# Mutating a minibinder against a tail assembly chaperone

The target was a tail assembly chaperone from metagenomes, possibly a single domain of it.

Target sequence: MRKIKIEKWKSKVPKYDEGKIVGTEDKDEDLLIAFNVLIANKKPEEMPRGLDKFRTFGRLSKAFEKADETGFLELEEADYKFLKDSIEKDVPASWGMNANIMKAMEEFLDAKAEE

Starting minibinder: SYSEALRIAEELARREGKKIPDVDVDVFIDLVEEELDKAGDDEEAIEDIIMAFIIYIREKAREIARPFLNQ

The two are predicted to dock like this:
């Protein structure tokens, strides 16, 4: 089991009015949002397939929702390894320019197994 | 096929009176498991049902991440 603390930071995003950018606003961002951006940008046919992946994504989705409530992402070792491997393959270059994402990613990658 | 998988995802969500990303994860998982049971050993149906879940995961991720997708 790995337990990763999910800390939120403020990020400026475009504010829209009738489809036009009218300024910026602050939104809470965290590592969970960053992972969801990666998933959202994948084509469905590029995502892992198979019954075992249905069960993996099911567990991850539940863990993400629980983390929004508790502040901690709790992952079994196989699910942590799957997510870690997926991140290492798909990290956008723009993440290197975001200190908050990089800090959260380092904490995720440095998480220790709990007994 | 993707078209059939999308149709399945929309049908499962319609049973809940919701759009695809608005269905709770636990509920959508239960619906998918029920469809897998019905499919038995029909490999084409199984692939389409699992792809329907993948579509759900992606659509839910898009809704959660929407303010950040244009960065």
């Amino acid at each position: 089991m790995r337990k990763i603390k999910i800390e939120k930071w403020k990020s400026k995003v475009p504010k829209y009015d009738e489809g036009k950018i009218v300024g910026t606003e602050d939104k809470d961002e965290d590592l969970l949002i960053a992972f969801n951006v990666l998933i959202a940008n994948k084509k469905p046919e590029e995502m892992p397939r198979g019954l075992d992946k249905f069960r993996t994504f099911g567990r991850l989705s539940k863990a993400f929702e629980k983390a929004d409530e508790t502040g901690f992402l709790e992952l079994e070792e196989a699910d942590y390894k799957f997510l870690k491997d997926s991140i290492e393959k798909d990290v956008p270059a723009s993440w290197g320019m975001n200190a908050n994402i990089m800090k959260a990613m380092e904490e995720f990658l440095d998480a220790k197994a709990e007994e | 096929s993707y078209s059939e998988a999308l149709r399945i995802a929309e049908e499962l969500a319609r049973r809940e009176g919701k759009k695809i990303p608005d269905v709770d994860v636990d509920v959508f998982i239960d619906l998918v498991e029920e469809e897998l049971d019905k499919a038995g050993d029909d490999e084409e149906a199984i692939e389409d049902i699992i792809m329907a879940f993948i579509i759900y995961i992606r659509e839910k991720a898009r809704e959660i991440a929407r303010p950040f997708l244009n960065q």

All structures and binding changes described here were predicted by a computational model, and none was measured.

## Trial 1: F53D and F68A

Together, F53D and F68A were predicted to weaken binding greatly, and the starting sequence remained the working design. Binder Phe53 had rested against target Phe54, Phe57 and Gly58, and binder Phe68 against target Val13, Lys27, Glu29 and Ile33. The variant could not be placed reliably on the target. Putting a carboxylate among aromatic rings and trimming a ring to a methyl group could each have been responsible.

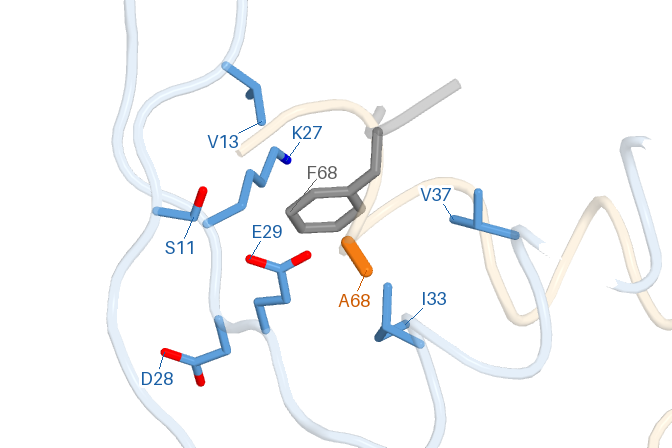
F68A overlaid on the earlier pose near target Val13, Lys27, Glu29 and Ile33, with the old side chain gray, the new one orange and target residues blue. Only one of the repeated predictions is pictured each time, with dashes for its possible hydrogen bonds; the text goes by what most predictions agree on, which may be fewer bonds.

## Trial 2: A61S

A61S was predicted to be tolerated, with no clear gain, and was not kept. Ala61, in the binder's third helix, had fitted against target Asn36, Ile39 and Ala40. Serine preserved that fit and added a hydrogen bond to Asn36, perhaps only repaying the cost of taking its hydroxyl out of water.

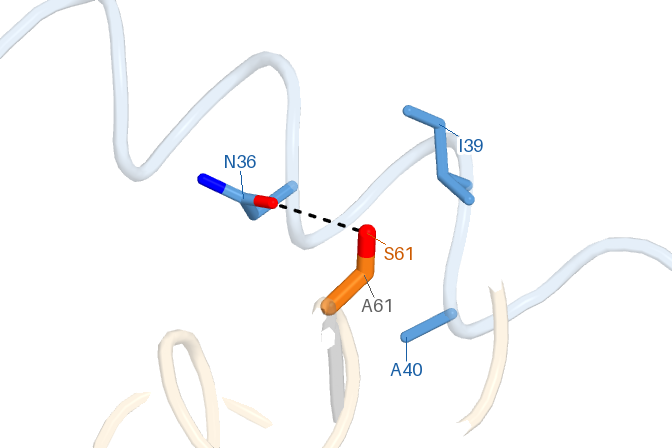
A61S beside target Asn36, Ile39 and Ala40.

## Trial 3: K60R

Predicted affinity was essentially unchanged by K60R, so the working design stayed. On the third helix, Lys60 had only grazed target Glu65, whereas arginine formed a salt bridge with it. Binder Arg58 meanwhile lost its hydrogen bond to the backbone of target Ala40, which may have offset the gain.

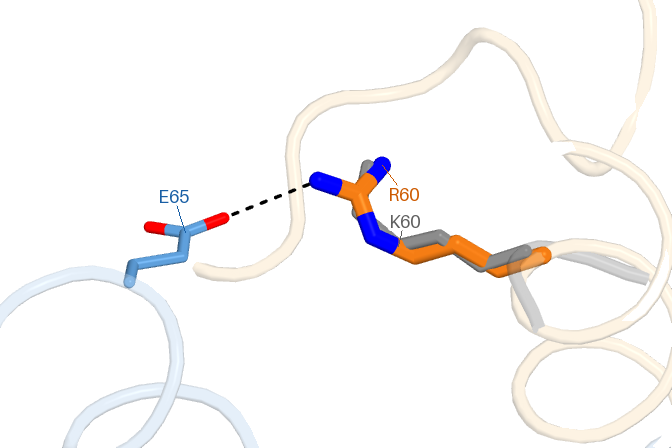
K60R with target Glu65.

## Trial 4: Y2H and V32D

The variant with Y2H and V32D was a far poorer predicted binder and was discarded. Tyr2, in the first helix, had lain against target Pro44, and Val32, in the second, against target Phe54. No dependable pose emerged. A charge facing the phenyl ring seemed the likelier problem, although the smaller, more polar histidine could have contributed.

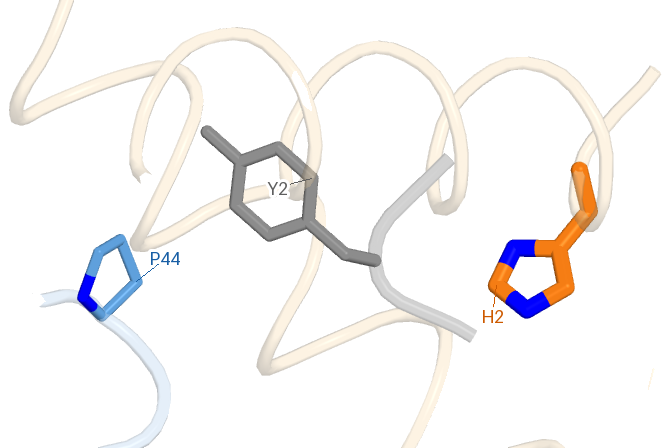
Y2H overlaid on the earlier pose, next to target Pro44.

## Trial 5: V25K

V25K was predicted to weaken binding and was dropped. Lysine kept the valine's contact with target Ser61 and added a salt bridge to target Glu65. Farther along the second helix, however, binder Asp26 and Glu33 lost their salt bridges to target Lys62 and Arg55, and binder Ile29 left target Gly58. The new ion pair apparently came at the expense of the helix's overall fit.

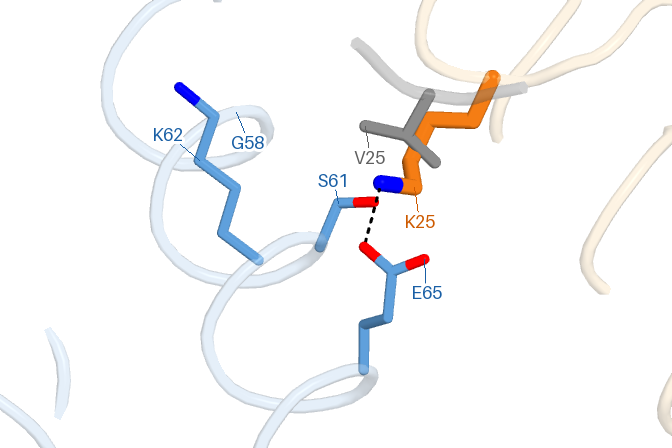
V25K near target Gly58, Ser61, Lys62 and Glu65.

## Trial 6: V25A, V32D and N70L

Predicted binding was much weaker with V25A, V32D and N70L, and none was retained. The two valines had touched target Ser61 and Phe54, respectively, while Asn70, in the binder's tail, had hydrogen-bonded to target Tyr16, something leucine's side chain cannot do. The variant's placement was uncertain. Its second appearance in a large loss made V32D a suspect, though the mutation was not isolated.

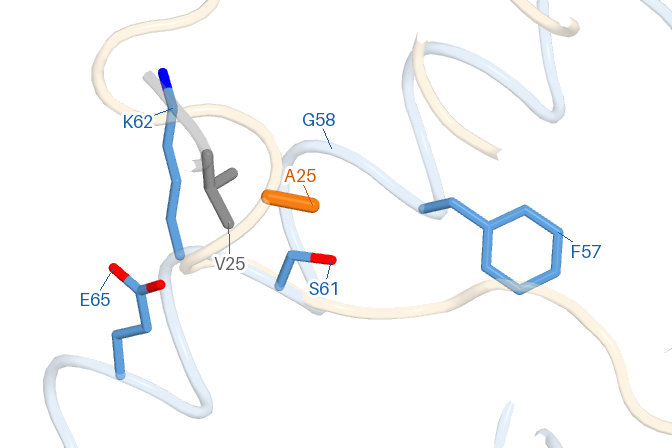
V25A overlaid on the earlier pose near target Gly58, Ser61 and Glu65.

## Trial 7: K60F and F68E

K60F with F68E was predicted to be severely damaging, leaving the working design as it was. No convincing complex was modelled. The first mutation removed a positive charge near target Glu65. The second placed a negative charge where a ring had met target Val13, Ile33 and the acidic Glu29, plausibly combining lost packing with repulsion.

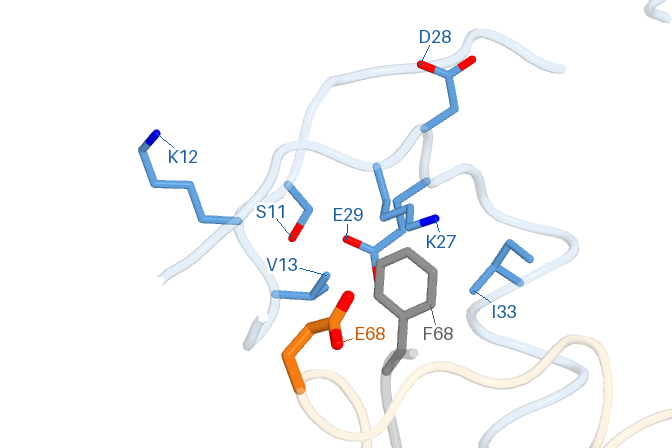
F68E overlaid on the earlier pose among target Val13, Lys27, Glu29 and Ile33.

## Trial 8: I54M, A61S and F68I

The combination of I54M, A61S and F68I made little difference to predicted binding and was not adopted. Binder Met54 kept the isoleucine's contacts with target Met47 and Phe57 and also reached Lys53, while Ser61 again bonded to target Asn36. Ile68 held on to target Glu29 and Ile33 but not Val13 or Lys27, and binder Met51 and Leu69 lost some packing. Gains and losses may have cancelled, but an aromatic ring at position 68 appeared dispensable in this company.

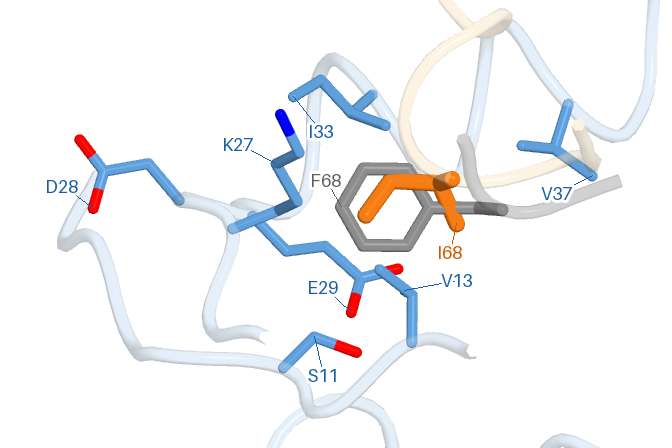
F68I near target Val13, Lys27, Glu29 and Ile33.

## Trial 9: R58S and I64Y

R58S and I64Y gave a better predicted binder, which became the working design. Arg58 had hydrogen-bonded to the backbone of target Ala40 and Lys42, and serine merely brushed that region. Where Ile64 had packed only against target Asn36, tyrosine also covered Leu32, Ile33 and Asp68 and hydrogen-bonded to Asp68. Binder Met51 and Ile54 gained contacts with target Glu45 and Pro44, respectively. Either the tyrosine's wider reach or repacking around the smaller serine could have helped.

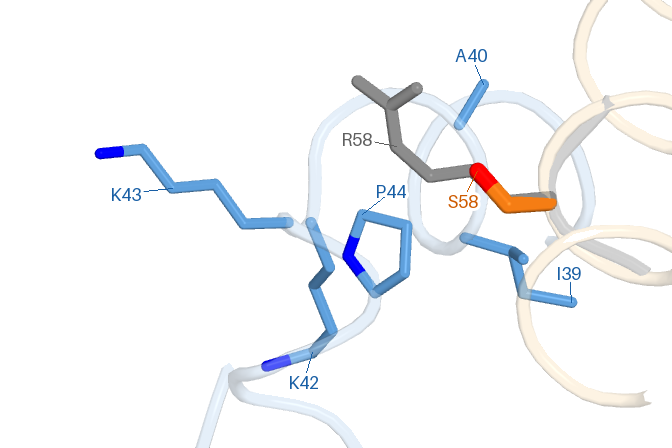
R58S beside target Ile39, Ala40, Lys42 and Pro44.

## Trial 10: V32I

V32I left predicted affinity about level and was not carried forward. Isoleucine leaned on target Phe54 just as valine had. The site seemed to have room for an extra carbon, but offered it no new partner.

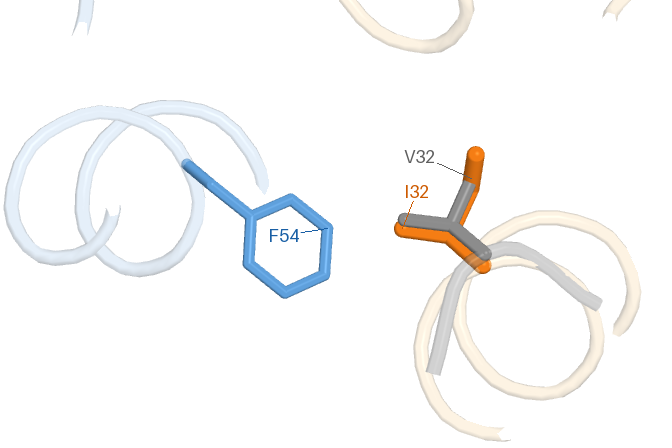
V32I against target Phe54.

## Trial 11: V32M, R62W and A65T

Predicted affinity decreased sharply with V32M, R62W and A65T, so the set was rejected. Val32 had contacted target Phe54, Arg62 had hydrogen-bonded to the backbone of target Ala40, and Ala65 had sat against target Asn36 and Val37. Without a trustworthy pose the cause was unclear, but a bulky tryptophan and a branched threonine might have crowded that target helix.

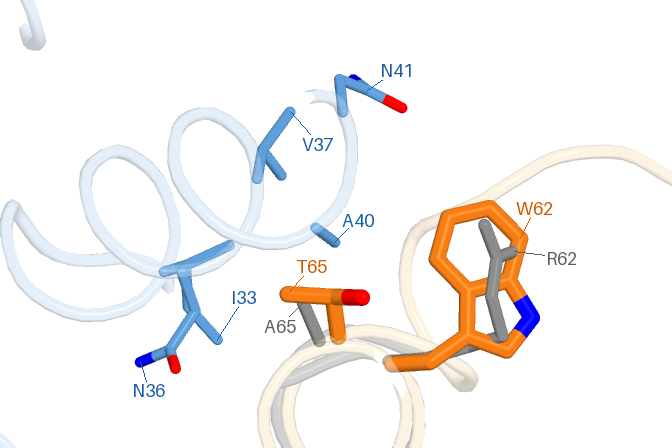
A65T and R62W near target Asn36, Val37 and Ala40.

## Trial 12: E33D and F53M

E33D and F53M produced a poorer predicted binder and were set aside. Asp33 maintained the salt bridge to target Arg55 but, being shorter, no longer packed against target Phe54. Met53 still touched target Phe54 but lost Phe57 and Gly58. Although binder Ile57 picked up a contact with target Phe57, both mutations thinned the cover over this aromatic patch, a likely reason for the decline.

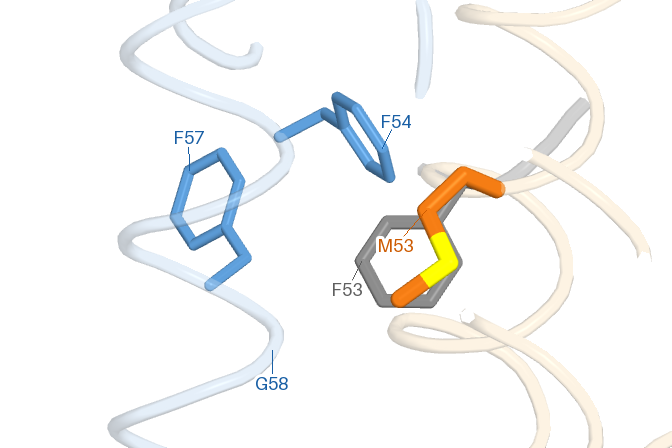
F53M facing target Phe54, Phe57 and Gly58.

## Trial 13: D26E and A65Q

D26E and A65Q were predicted to weaken binding substantially, and neither was kept. Asp26 had formed a salt bridge with target Lys62, and Ala65 had nestled against target Asn36 and Val37. No reliable binding mode was found. Since glutamate preserves the charge, a second enlargement of Ala65 looked more suspicious, although the pair could not be separated.

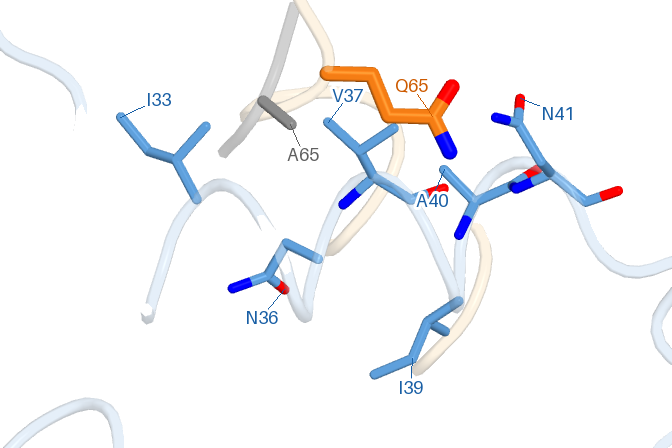
A65Q overlaid on the earlier pose near target Asn36, Val37 and Ala40.

## Trial 14: Y2I, A61L and P67I

Introducing Y2I, A61L and P67I was predicted to be highly damaging, and the working design was unchanged. Tyr2 had contacted target Pro44 and Glu45, Ala61 target Asn36, Ile39 and Ala40, and Pro67 target Lys27. The model could not settle on a complex. Leucine may have overfilled the space at position 61, or losing the proline may have reshaped the end of the third helix.

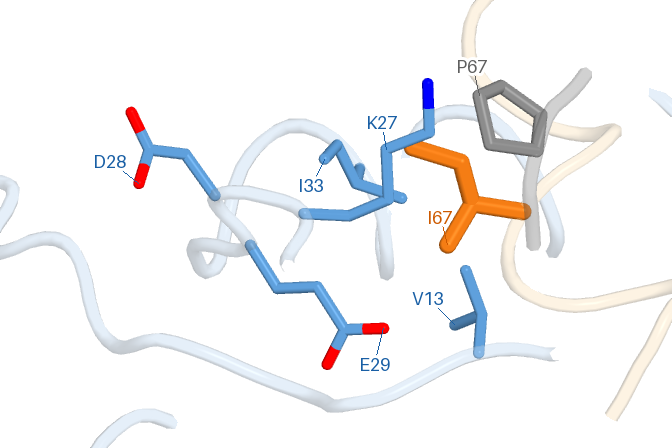
P67I near target Val13, Lys27 and Glu29.

## Trial 15: I54F

Predicted affinity increased with I54F, which joined R58S and I64Y in the working design. Binder Ile54 had touched target Pro44, Met47, Arg49 and Phe57. The new ring kept Met47 and Phe57, gave up the other two, and reached target Pro48, Lys53 and Phe54. Binder Met51 lost its packing, while binder Glu47 gained a salt bridge to target Arg49. A broad, flat side chain probably filled the space between the target's loop and its aromatic helix more completely.

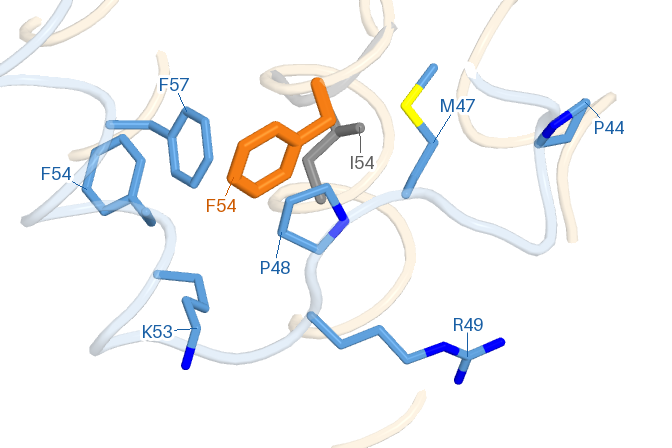
I54F among target Met47, Pro48, Lys53, Phe54 and Phe57.

## Trial 16: F54L, Y64F and Q71L

F54L, Y64F and Q71L made predicted binding far weaker and were not taken up. Binder Leu54 retained only target Met47 and Phe57, and the salt bridge from binder Glu47 to target Arg49 disappeared. Phe64 packed as tyrosine had but lacked the hydroxyl that bonded to target Asp68. Firmer contact with target Pro14 from the terminal Leu71, and restored packing by binder Met51, did not appear to compensate. The result fitted a preference for a ring at position 54, though the lost hydrogen bond may also have mattered.

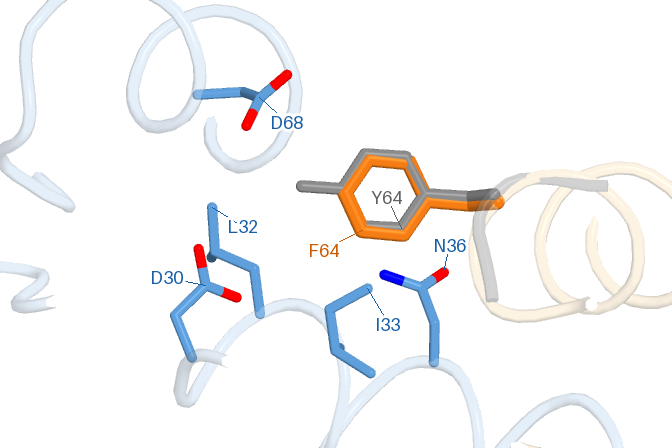
Y64F beside target Leu32, Ile33, Asn36 and Asp68.

## Trial 17: S58R, K60R and Y64I

S58R, K60R and Y64I were together predicted to be advantageous, and this variant became the working design. Where serine had made only glancing contact, Arg58 hydrogen-bonded to the backbone of target Lys42 and packed against Pro44 and Met47. Arg60 again formed its salt bridge with target Glu65, while Ile64 fell back to target Asn36 alone.

Two of these mutations undid trial 9, and the third had been neutral in trial 3. Their value therefore seemed to depend on context, perhaps on the phenylalanine now at binder position 54. No single mutation could be credited.

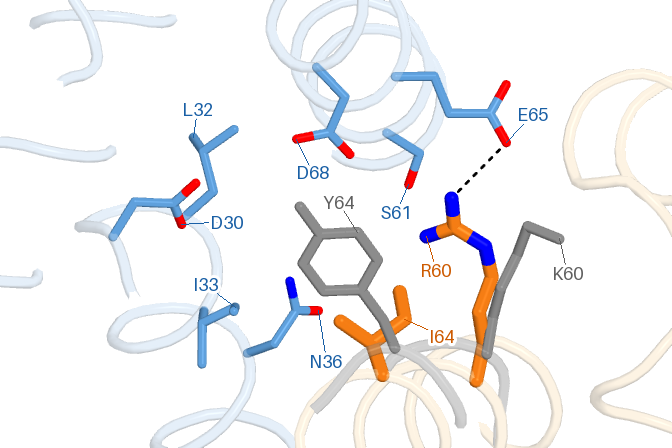
Y64I and K60R near target Leu32, Ile33, Asn36, Glu65 and Asp68.

## Trial 18: E47R, A61R and L69M

With E47R, A61R and L69M, predicted affinity decreased, so the working design stood. Reversing the charge at binder position 47 removed the salt bridge to target Arg49. Arg61 bonded to target Asn36 and Glu65 but lost alanine's contact with Ala40, and binder Ile64 came away from Asn36. Met69 matched leucine's contacts with target Val37 and Ala40. The new polar bonds apparently could not make up for the lost ion pair and packing.

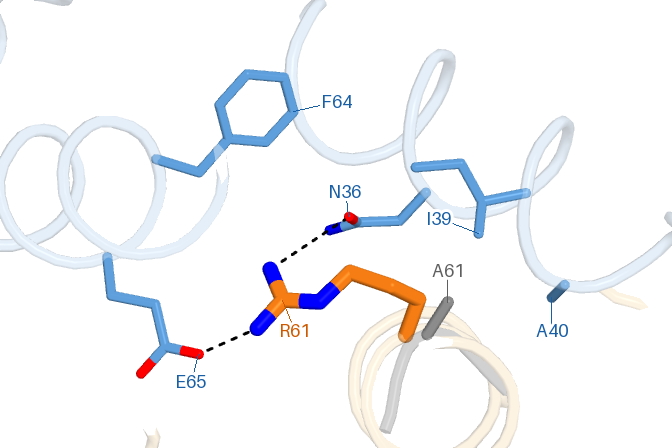
A61R among target Asn36, Ile39, Ala40 and Glu65.

## The final design

The best design came from trial 17 and was a far better predicted binder than the start, with a confidently modelled interface. After the reversions at positions 58 and 64, it differed from the start only by I54F and K60R.

Final sequence: SYSEALRIAEELARREGKKIPDVDVDVFIDLVEEELDKAGDDEEAIEDIIMAFFIYIRERAREIARPFLNQ

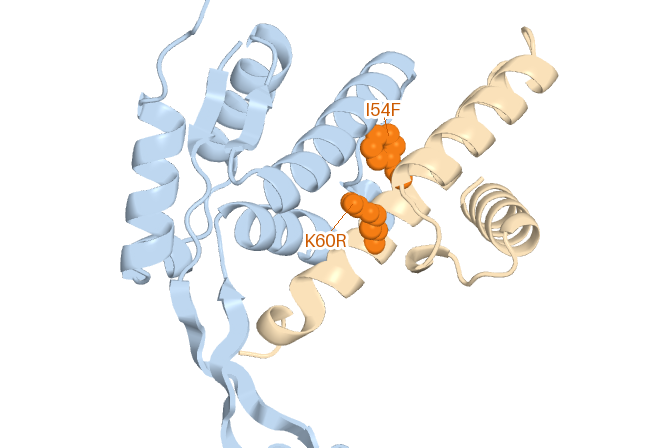
The whole final complex, with the target pale blue, the binder pale orange and side chains that differ from the start as orange spheres.

## What this target wants from a binder

The predictions favored thorough nonpolar cover of target Phe54 and Phe57. Phenylalanine at binder position 54 was the only mutation predicted to strengthen binding on its own. It was supported by binder Phe53, valine or isoleucine at 32, and Leu36 and Ile50. Variants with aspartate at 32 or 53 fared very badly, though always alongside other mutations.

Against target Asn36 to Ala40, the predictions favored small residues: alanine or serine at binder position 61 and alanine at 65. Every variant with something larger there was a poorer predicted binder. Beyond these, the preference was for sizeable hydrophobic side chains, with phenylalanine or isoleucine at 68 and leucine at 69. Position 64 accepted isoleucine or tyrosine, depending on the accompanying residues.

Around the edges, the favored design paired binder Glu33 with target Arg55, Glu47 with target Arg49 and Arg60 with target Glu65, while binder Arg58 and Arg62 bonded to the target backbone. Extra polar bonds alone brought no predicted benefit. The predictions argued against adding them at the expense of existing contacts, as with lysine at 25, and against placing charge on the aromatic patch or crowding the small positions.